# Two helices against a terminase small subunit: reading an interface edit by edit

The surface this binder covers belongs to a terminase small subunit from an unclassified *Mesorhizobium* entry, possibly one domain of the full protein. Terminase small subunits typically help tailed phages recognize the DNA they package. The covered patch is mostly helical, with greasy and aromatic side chains set among small polar ones, and a few charges at its rim.

Target sequence: MTEIATPLADPVLPPVLAELLPINGILSALNPRQRIFIASYYSNGRNAAQAARDAGYASDGGSLAKNSGYALLHRRPKITAAVQRIDRILAHRFQNAFARSMDGDPHGSAVMSEVYPLLPKDMRP

The binder is a minibinder of 66 residues, and two of its helices make the contacts.

Starting design: MSEEEKEEEEEELKSLFWEEAQSFLKNLEKWQRKKGISDEKFREIIKDFGKFMGPLYRALKKEIRQ

The predicted pose of the binder on its target:
């Protein structure tokens, strides 16, 4: 007997993402499955296929094209918008952290190291 | 030199450092991928880079403002 009916667990975000001021607003526009996709995507090195699997969008042995990681990132509007907003905020945070490091704030380099691996390659300095 | 001129030179220096940092980090990441260095270890390298570049920038800024 499974005692299950366990609801999907609240997603665990990387700490640097969880502390972004607009993150709760961004996530509130998403349903629970979409939130799990986002959290997995930024935790697993931006692997969209795995994030789709983690969120329950794809089944083993086959997935609907509309539920692939690529389709979710580029053609599912609420997910696409959330990723675009998060990526822009992360890029801005990295540049600001670099400027703070130049000004002698030791927090600057720590933030740089936390943010850099979350950036898409086309936004990395 | 006027205070305004010093501020302009500081902005120019900061911009130079930002442009060179972008180039340097891109080249380090290419090297990281070639050598198979983990992303986790590369995070430490980025942290050290920030700590290294700050003192260099501040030393040059002092020369501008003396």
């Amino acid at each position: 007997m499974t005692e299950i009916a366990t609801p999907l667990a609240d997603p665990v975000l990387p700490p640097v993402l969880a502390e972004l001021l607009p993150i709760n607003g961004i996530l509130s526009a998403l349903n629970p499955r979409q939130r799990i996709f986002i959290a997995s995507y930024y935790s697993n090195g931006r692997n969209a296929a795995q994030a789709a699997r983690d969120a329950g969008y794809a089944s083993d042995g086959g997935s609907l094209a509309k539920n692939s990681g690529y389709a979710l990132l580029h053609r599912r509007p609420k997910i696409t918008a959330a990723v675009q907003r998060i990526d822009r905020i992360l890029a801005h945070r990295f540049q600001n952290a670099f400027a703070r490091s130049m000004d002698g704030d030791p927090h600057g380099s720590a933030v740089m190291s936390e943010v850099y691996p979350l950036l898409p390659k086309d936004m990395r300095p | 030199m006027s205070e305004e001129e010093k501020e302009e030179e500081e902005e120019e220096l900061k911009s130079l450092f930002w442009e060179e940092a972008q180039s340097f980090l891109k080249n380090l990441e290419k090297w990281q991928r070639k050598k198979g260095i983990s992303d986790e270890k590369f995070r430490e390298i980025i942290k050290d880079f920030g700590k290294f570049m700050g003192p260099l920038y501040r030393a040059l800024k002092k020369e501008i403002r003396q």

On the target, F94, F98, M102, M112 and Y116 supply much of the greasy surface, with P117 and P125 nearby. D103 and E114 carry negative charge, and R124 carries positive charge. The binder's helix 1 meets this surface with residues such as K14, W18, A21, L25 and E29, and its helix 2 with R43, I46, K47, Y57 and R58. Every structure and every binding outcome described here is computed, not measured.

Each trial edits the incumbent, the best design so far. At first, that is the starting design.

## Around M102 and Y116

What happens if helix 2 changes at two places, G to V at position 50 and R to Q at position 58? G50 offers only a backbone hydrogen bond to the target's S101, while R58's side chain bonds to the backbone of S101 and touches G104. The pair is predicted to be neutral, so the incumbent stays. V50 now touches S109 and M112, and Q58 bonds to the backbone of M102. Perhaps the new greasy contact offsets what the shorter, uncharged glutamine gives up.

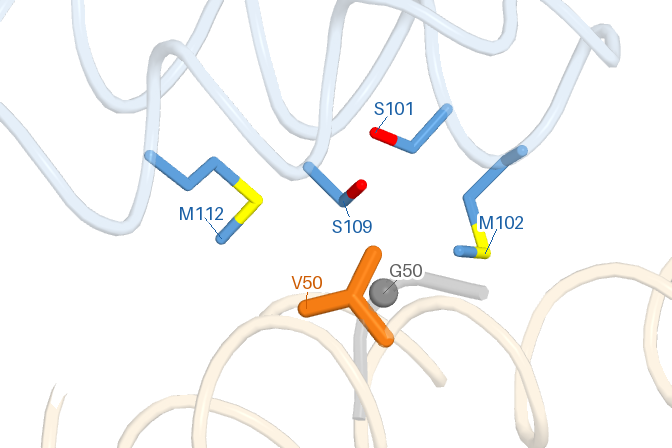
G to V at position 50, with the old side chain gray, the new one orange, and the target's S101, M102, S109 and M112 blue. Dashes in these pictures mark polar contacts in a single prediction; the text goes by what most predictions agree on, which may be fewer bonds.

Can the charged residues be refined with E to D at position 29 and R to K at position 43? E29 touches and hydrogen-bonds the target's Y116 and forms a salt bridge with R124; R43 touches S113 and P117 and bonds to the backbone of S113. The predicted effect is positive, and both edits join the incumbent. D29 keeps all of E29's contacts, while K43 touches S113 and gains a salt bridge with E114. That new pairing of opposite charges may help, though the trial cannot separate the two edits.

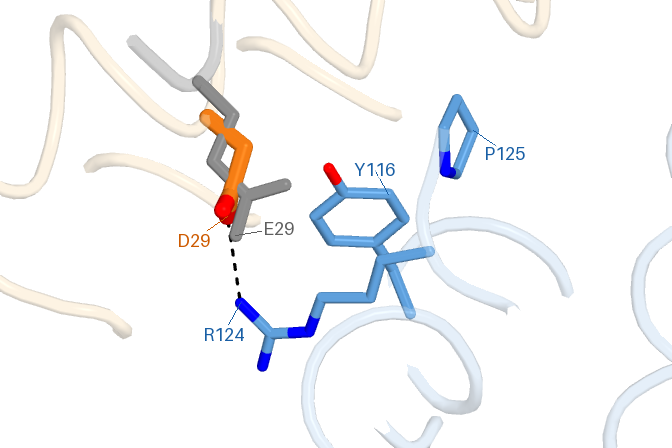
E to D at position 29, near the target's Y116, R124 and P125.

Does it matter which basic residue sits at position 14, and whether position 58 is basic at all? This trial makes K to R at position 14 and R to Y at position 58. K14 pairs with the target's D103, and R58 bonds to the backbone of S101 and M102. The double edit scores below the incumbent, which is kept. R14 still pairs with D103 and also touches M102, but Y58 finds no steady contact. The likelier weakness is therefore the lost positive side chain at 58, although the edits were not tested apart.

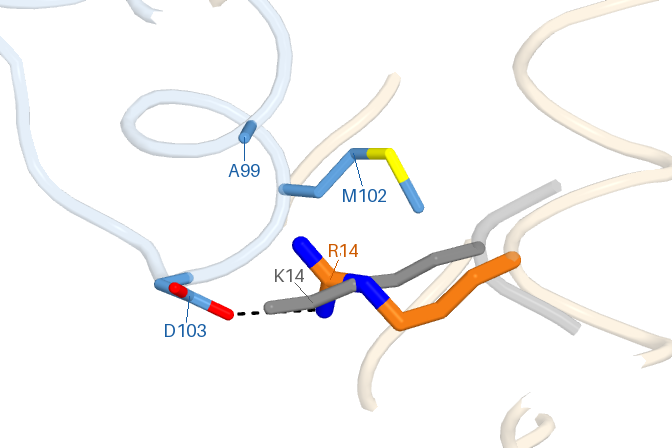
K to R at position 14, near the target's A99, M102 and D103.

How much does the acid at position 29 matter? The next trial makes D to N there, along with F to W at position 49. D29 bonds to and touches the target's Y116 and pairs with R124, whereas F49 only grazes F98 and M112. Together the edits are predicted to be harmful, and neither is kept. The model gives no trustworthy placement for the variant, so its contacts cannot be read. Asparagine is close to aspartate in size but has no charge to offer R124, which may be part of the cost.

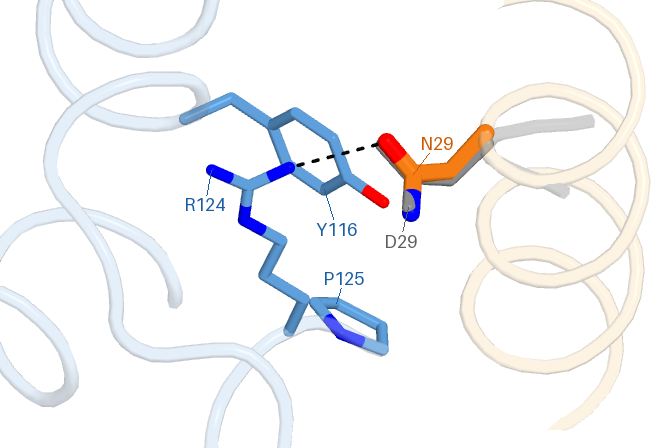
D to N at position 29, near the target's Y116, R124 and P125.

## From P125 to S113

What does a single trimming do, Q to A at position 22 on helix 1? In the incumbent, Q22 makes no steady contact with the target. Even so, the variant is less likely to bind, by the model, and Q22 stays. A22 touches P125, and so does its neighbor W18, but K26 lets go of P125 and F17 of F98. These mixed shifts do not clearly explain the drop.

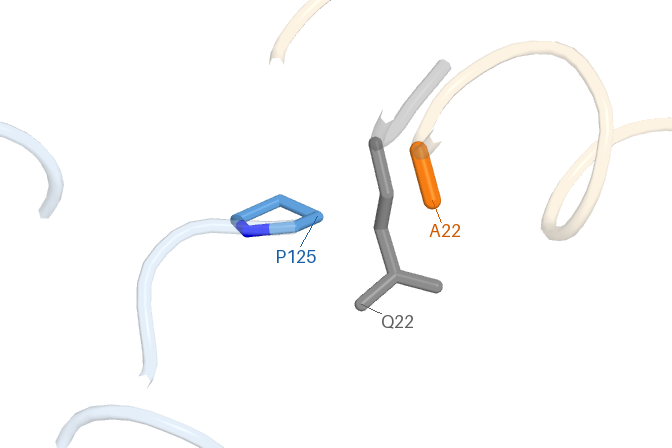
Q to A at position 22, near the target's P125.

Could helix 2 take K to D at position 43 and I to K at position 46? K43 touches the target's S113 and pairs with E114, while I46 rests against M112, S113 and Y116. The predicted effect is strongly negative, and the incumbent is unchanged. The variant has no reliable pose. One plausible reading is that both edits misplace charge: aspartate repels E114, and lysine replaces a greasy side chain among greasy neighbors.

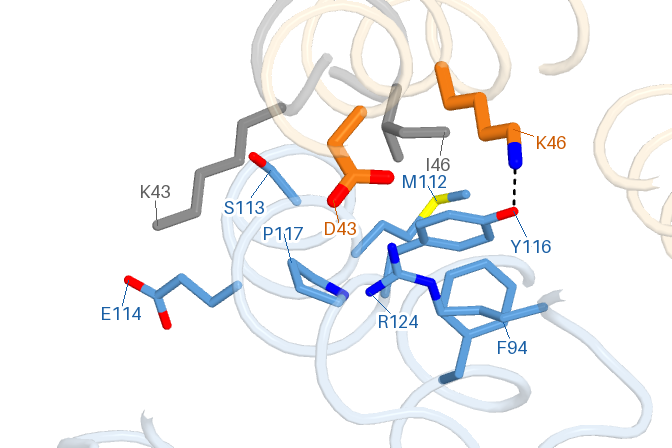
I to K at position 46 and K to D at position 43, with the target's F94, M112, S113, E114, Y116, P117 and R124.

Is position 14 better used for charge or for an aromatic ring? Here K to Y at position 14 comes with K to R at position 47. K14 has its salt bridge with the target's D103, and K47 touches S109. The pair scores above the incumbent, and both edits are carried forward. Y14 gives up the salt bridge but lies against F98, A99 and M102; R47 still touches S109. Tyrosine's ring probably suits this greasy patch, although R47 may share the benefit.

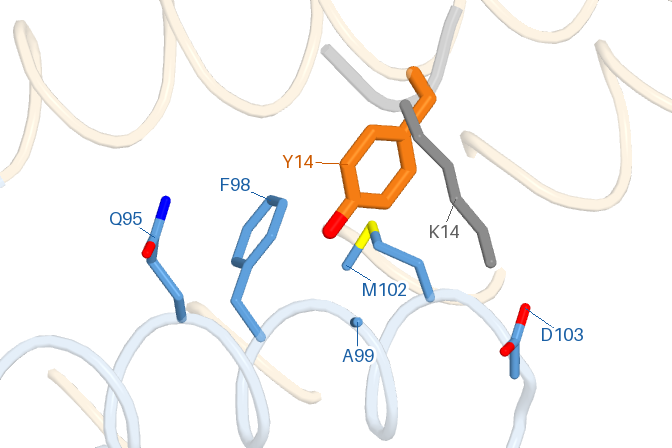
K to Y at position 14, near the target's Q95, F98, A99, M102 and D103.

## F98, F94 and the E114 edge

What if a small residue becomes a large charged one? The edits are A to R at position 21 and R to N at position 58. A21 sits against the target's F98, and R58 bonds to the backbone of S101 and touches G104. Together they are predicted to be highly deleterious, so neither is adopted. No dependable pose emerges to show what breaks. A bulky, charged arginine facing F98 is one likely problem, and the shorter, neutral side chain at 58 may add to it.

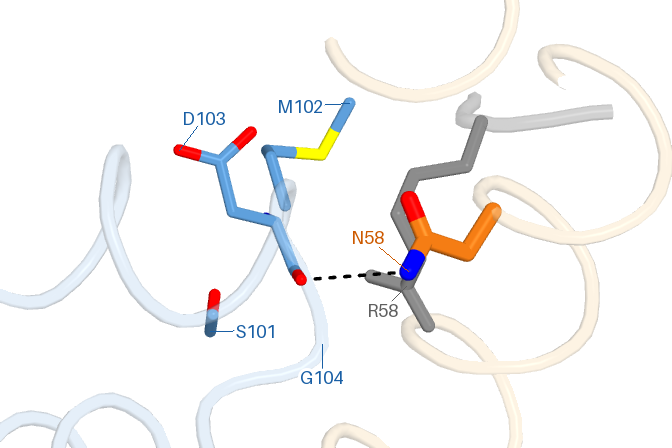
R to N at position 58, near the target's S101, M102, D103 and G104.

Will a more flexible greasy residue do at position 25? The trial makes L to M there and K to N at position 43. L25 touches the target's F94 and Y116, with its own backbone bonding to Y116; K43 touches S113, E114 and P117 and pairs with E114. The variant scores below the incumbent, which remains in place. M25 keeps F94 and adds P125 but loses Y116, while N43 keeps only P117. Asparagine has no charge to pair with E114, a likely but unisolated cause.

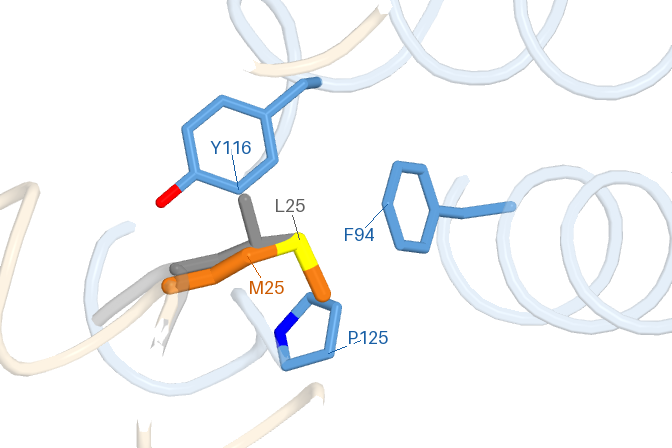
L to M at position 25, near the target's F94, Y116 and P125.

Does position 21 have room for a ring? A to Y at position 21 is tried with K to T at position 51. A21 touches the target's F98, and K51 merely brushes S109. By the model, the result is less likely to bind, and the edits are dropped. Yet Y21 reaches F94, F98 and M112, and T51 hydrogen-bonds S109. The only recorded loss is L25's backbone bond to Y116, so the contacts alone do not account for the result.

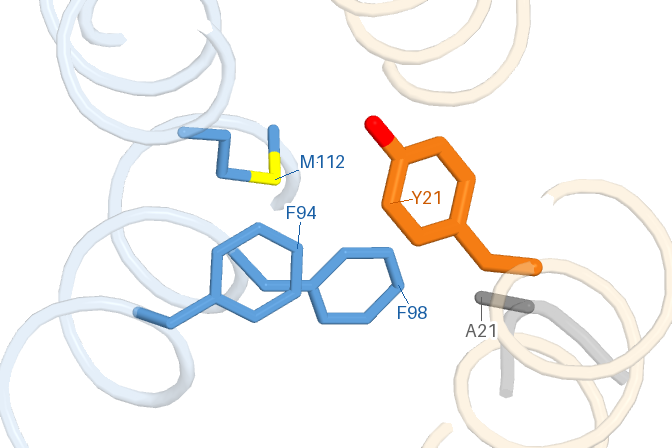
A to Y at position 21, near the target's F94, F98 and M112.

Position 50 returns, this time alone: what does G to I do? G50 has only marginal contact with the target's S101, M102, S109 and M112. The edit is predicted to be strongly beneficial, and I50 enters the incumbent. The new side chain lies against F98, S109 and M112. Because nothing else changes, the gain belongs to this edit, probably because isoleucine adds greasy surface that glycine lacks.

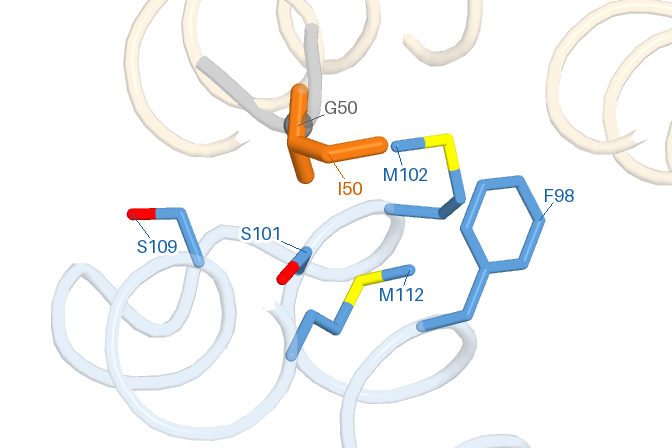
G to I at position 50, near the target's F98, S101, M102, S109 and M112.

Can greasy bulk replace the positive charge at position 43? K to L there is paired with R to N at position 58. K43 touches the target's S113 and E114 and pairs with E114; R58 bonds to the backbone of S101 and M102 and touches M102 and G104. The predicted effect is negative, and large, so the incumbent holds. The variant's pose is too uncertain to interpret. Both edits remove a positive charge from the binder, and leucine cannot pair with E114, which may explain some of the loss.

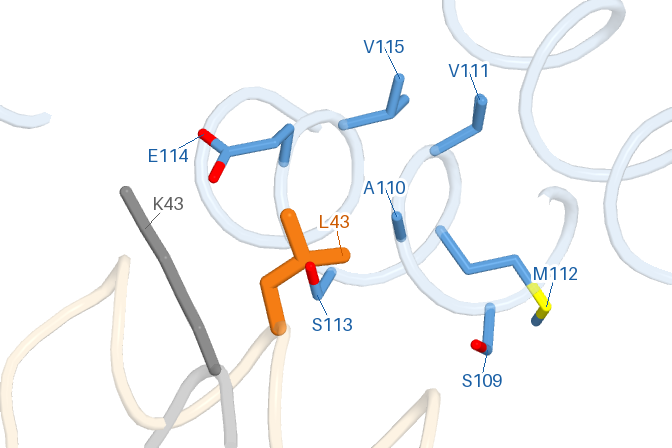
K to L at position 43, with the variant laid onto the earlier design's pose and the target's S109, A110, V111, M112, S113, E114 and V115 shown.

## S109, M102 and P125

Does the greasy contact at position 53 depend on methionine? M to W at position 53 is combined with Q to A at position 22. M53 touches the target's F98 and M102, and Q22 touches P125. The pair is predicted to be harmless but no improvement, so neither edit is adopted. W53 and A22 keep the same partners as the residues they replace, which fits an even result. W18 gains P125 while K26 loses it.

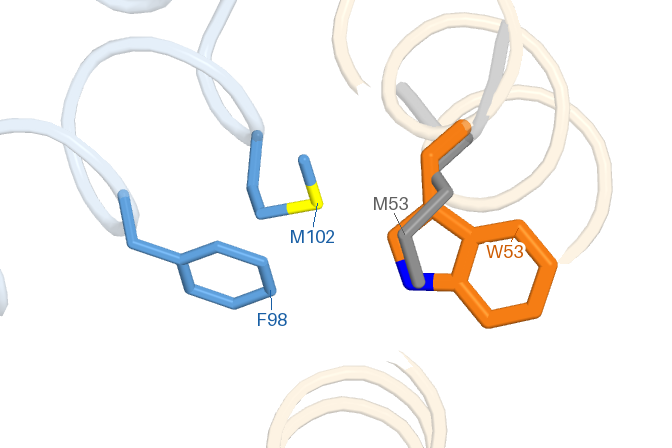
M to W at position 53, near the target's F98 and M102.

How much reach does position 47 need? R to T there accompanies Y to W at position 57. R47 touches the target's S109, A110 and S113 and hydrogen-bonds S113, while Y57 touches M102. The double edit is predicted to be deleterious, and the incumbent stands. W57 still touches M102, but T47 keeps only S109. The shorter side chain at 47 is the likelier weakness, though not a proven one.

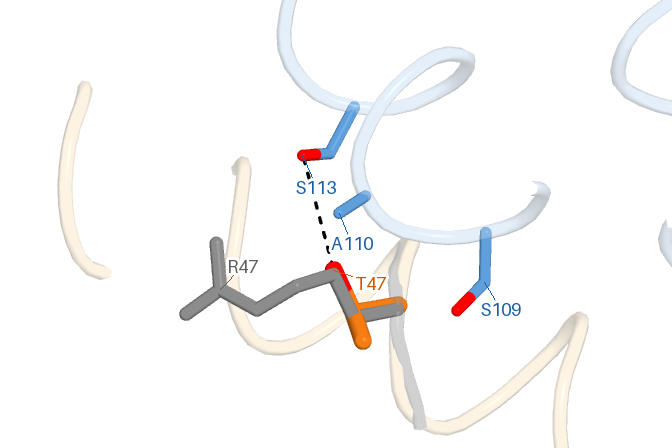
R to T at position 47, near the target's S109, A110 and S113.

And if position 47 turns acidic while position 29 loses its acid? The edits are R to E at 47 and D to P at 29. R47 has the contacts just described, and D29 touches and bonds to the target's Y116 and pairs with R124. The variant scores far below the incumbent, and both edits are rejected. E47 bonds to S109, but P29 has no steady contact, and L25 loses F94 and Y116. Losing the negative charge that faces R124 probably contributes.

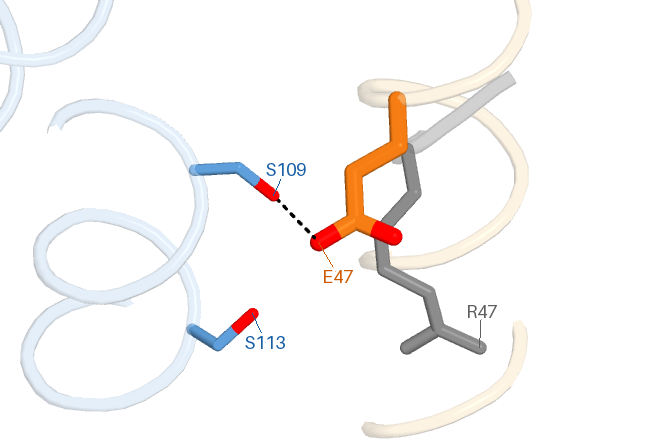
R to E at position 47, with the old binder laid onto the new pose near the target's S109 and S113.

Is a positive charge enough at position 58, or does arginine itself matter? R to K at position 58 is tested with R to A at position 47. R58 bonds to the backbone of the target's S101 and M102 and touches M102 and G104; R47 touches S109, A110 and S113 and bonds to S113. Together the edits are predicted to be harmful, and the incumbent survives. K58 only skims M102, D103 and G104, while A47 keeps S109 alone. Two shorter side chains seem to hold less of the surface, and their shares of the loss are unknown.

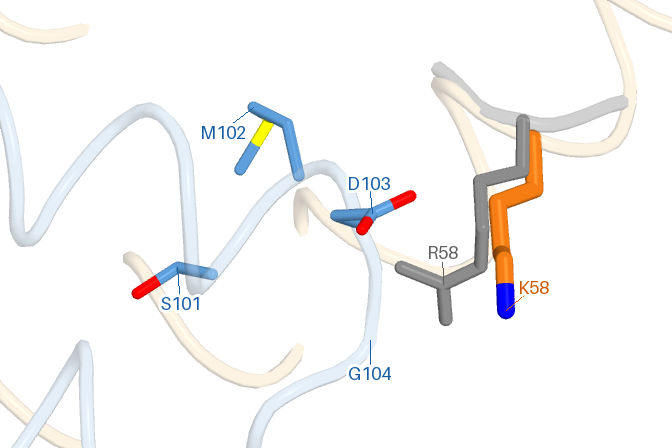
R to K at position 58, near the target's S101, M102, D103 and G104.

Would Q to A at position 22 fare differently beside L to K at position 60? Q22 touches the target's P125, and L60 has no steady contact. This pair is more likely to bind, by the model, and both edits are carried forward. A22 still touches P125, and K60 still touches nothing steadily. W18 gains P125 and F42 gains P117, while K26 loses P125. The contacts do not show which edit helps, or why A22 fares better here than it did alone in an earlier incumbent.

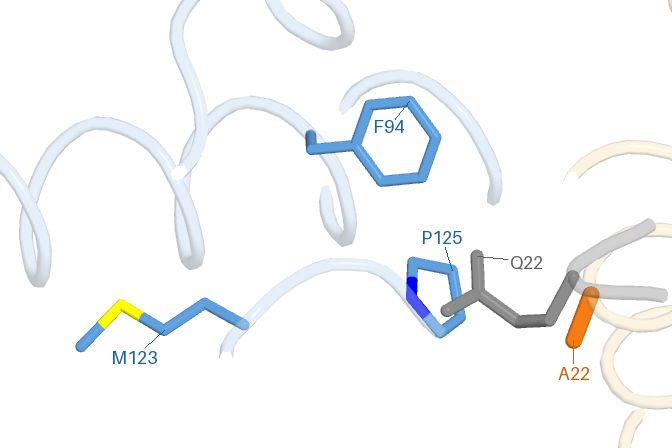
Q to A at position 22, near the target's F94, M123 and P125.

Finally, how much of leucine's bulk does position 25 need? L to A is made there alone. L25 touches the target's F94 and Y116. The predicted effect is strongly negative, and leucine stays. A25 keeps Y116 but loses F94; elsewhere D29 loses its bond to Y116, F42 loses P117 and M53 loses F98. Alanine is probably too small to fill leucine's place.

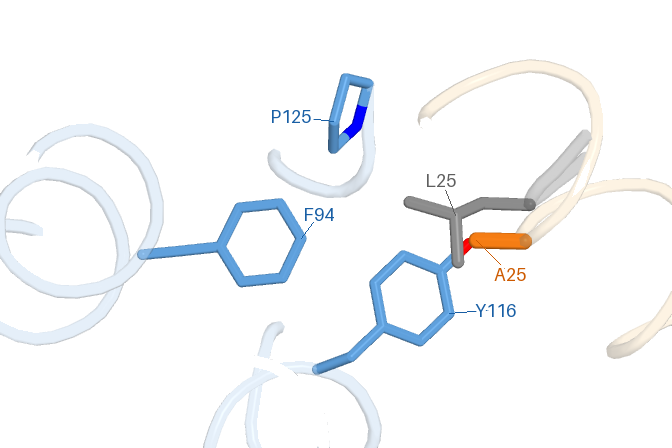
L to A at position 25, near the target's F94, Y116 and P125.

The overall best is therefore the incumbent that carries Y14, A22, D29, K43, R47, I50 and K60. It is predicted to be far better than the starting design.

Final design: MSEEEKEEEEEELYSLFWEEAASFLKNLDKWQRKKGISDEKFKEIIRDFIKFMGPLYRAKKKEIRQ

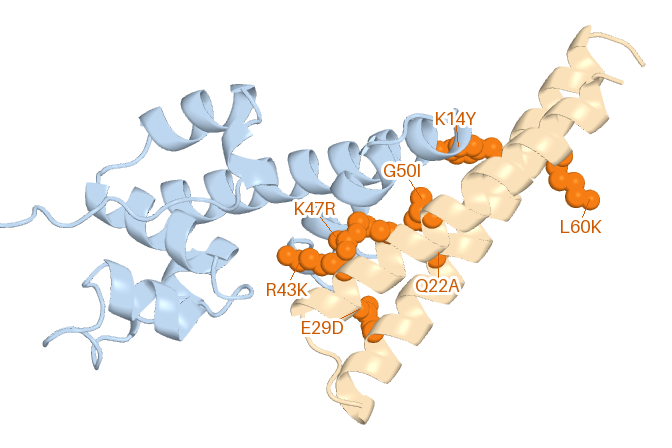
The whole final complex, with the target pale blue, the binder pale orange, and the side chains that differ from the start as orange spheres.

## What this target wants from a binder

The predictions favor a greasy core with well-placed charges around it. The clearest evidence comes from edits made alone: isoleucine at position 50, against the target's F98, S109 and M112, and leucine at position 25, against F94 and Y116. Tyrosine at position 14 looks well suited to F98, A99 and M102, though it arrived with R47. Position 53 appears to accept either methionine or tryptophan.

Among the charges, position 29 favors an acid facing R124 and Y116, and position 43 favors lysine facing E114. Arginine looks best at position 47, along S109 to S113, and at position 58, by S101 to G104, although glutamine at 58 came through one paired trial evenly. Most of this evidence comes from edits made together, so it is suggestive rather than settled.

The predictions advise against large residues at position 21, shrinking position 25, placing an acid opposite E114, and removing the acid opposite R124. Position 22 calls for caution, since alanine there fares differently depending on the rest of the design.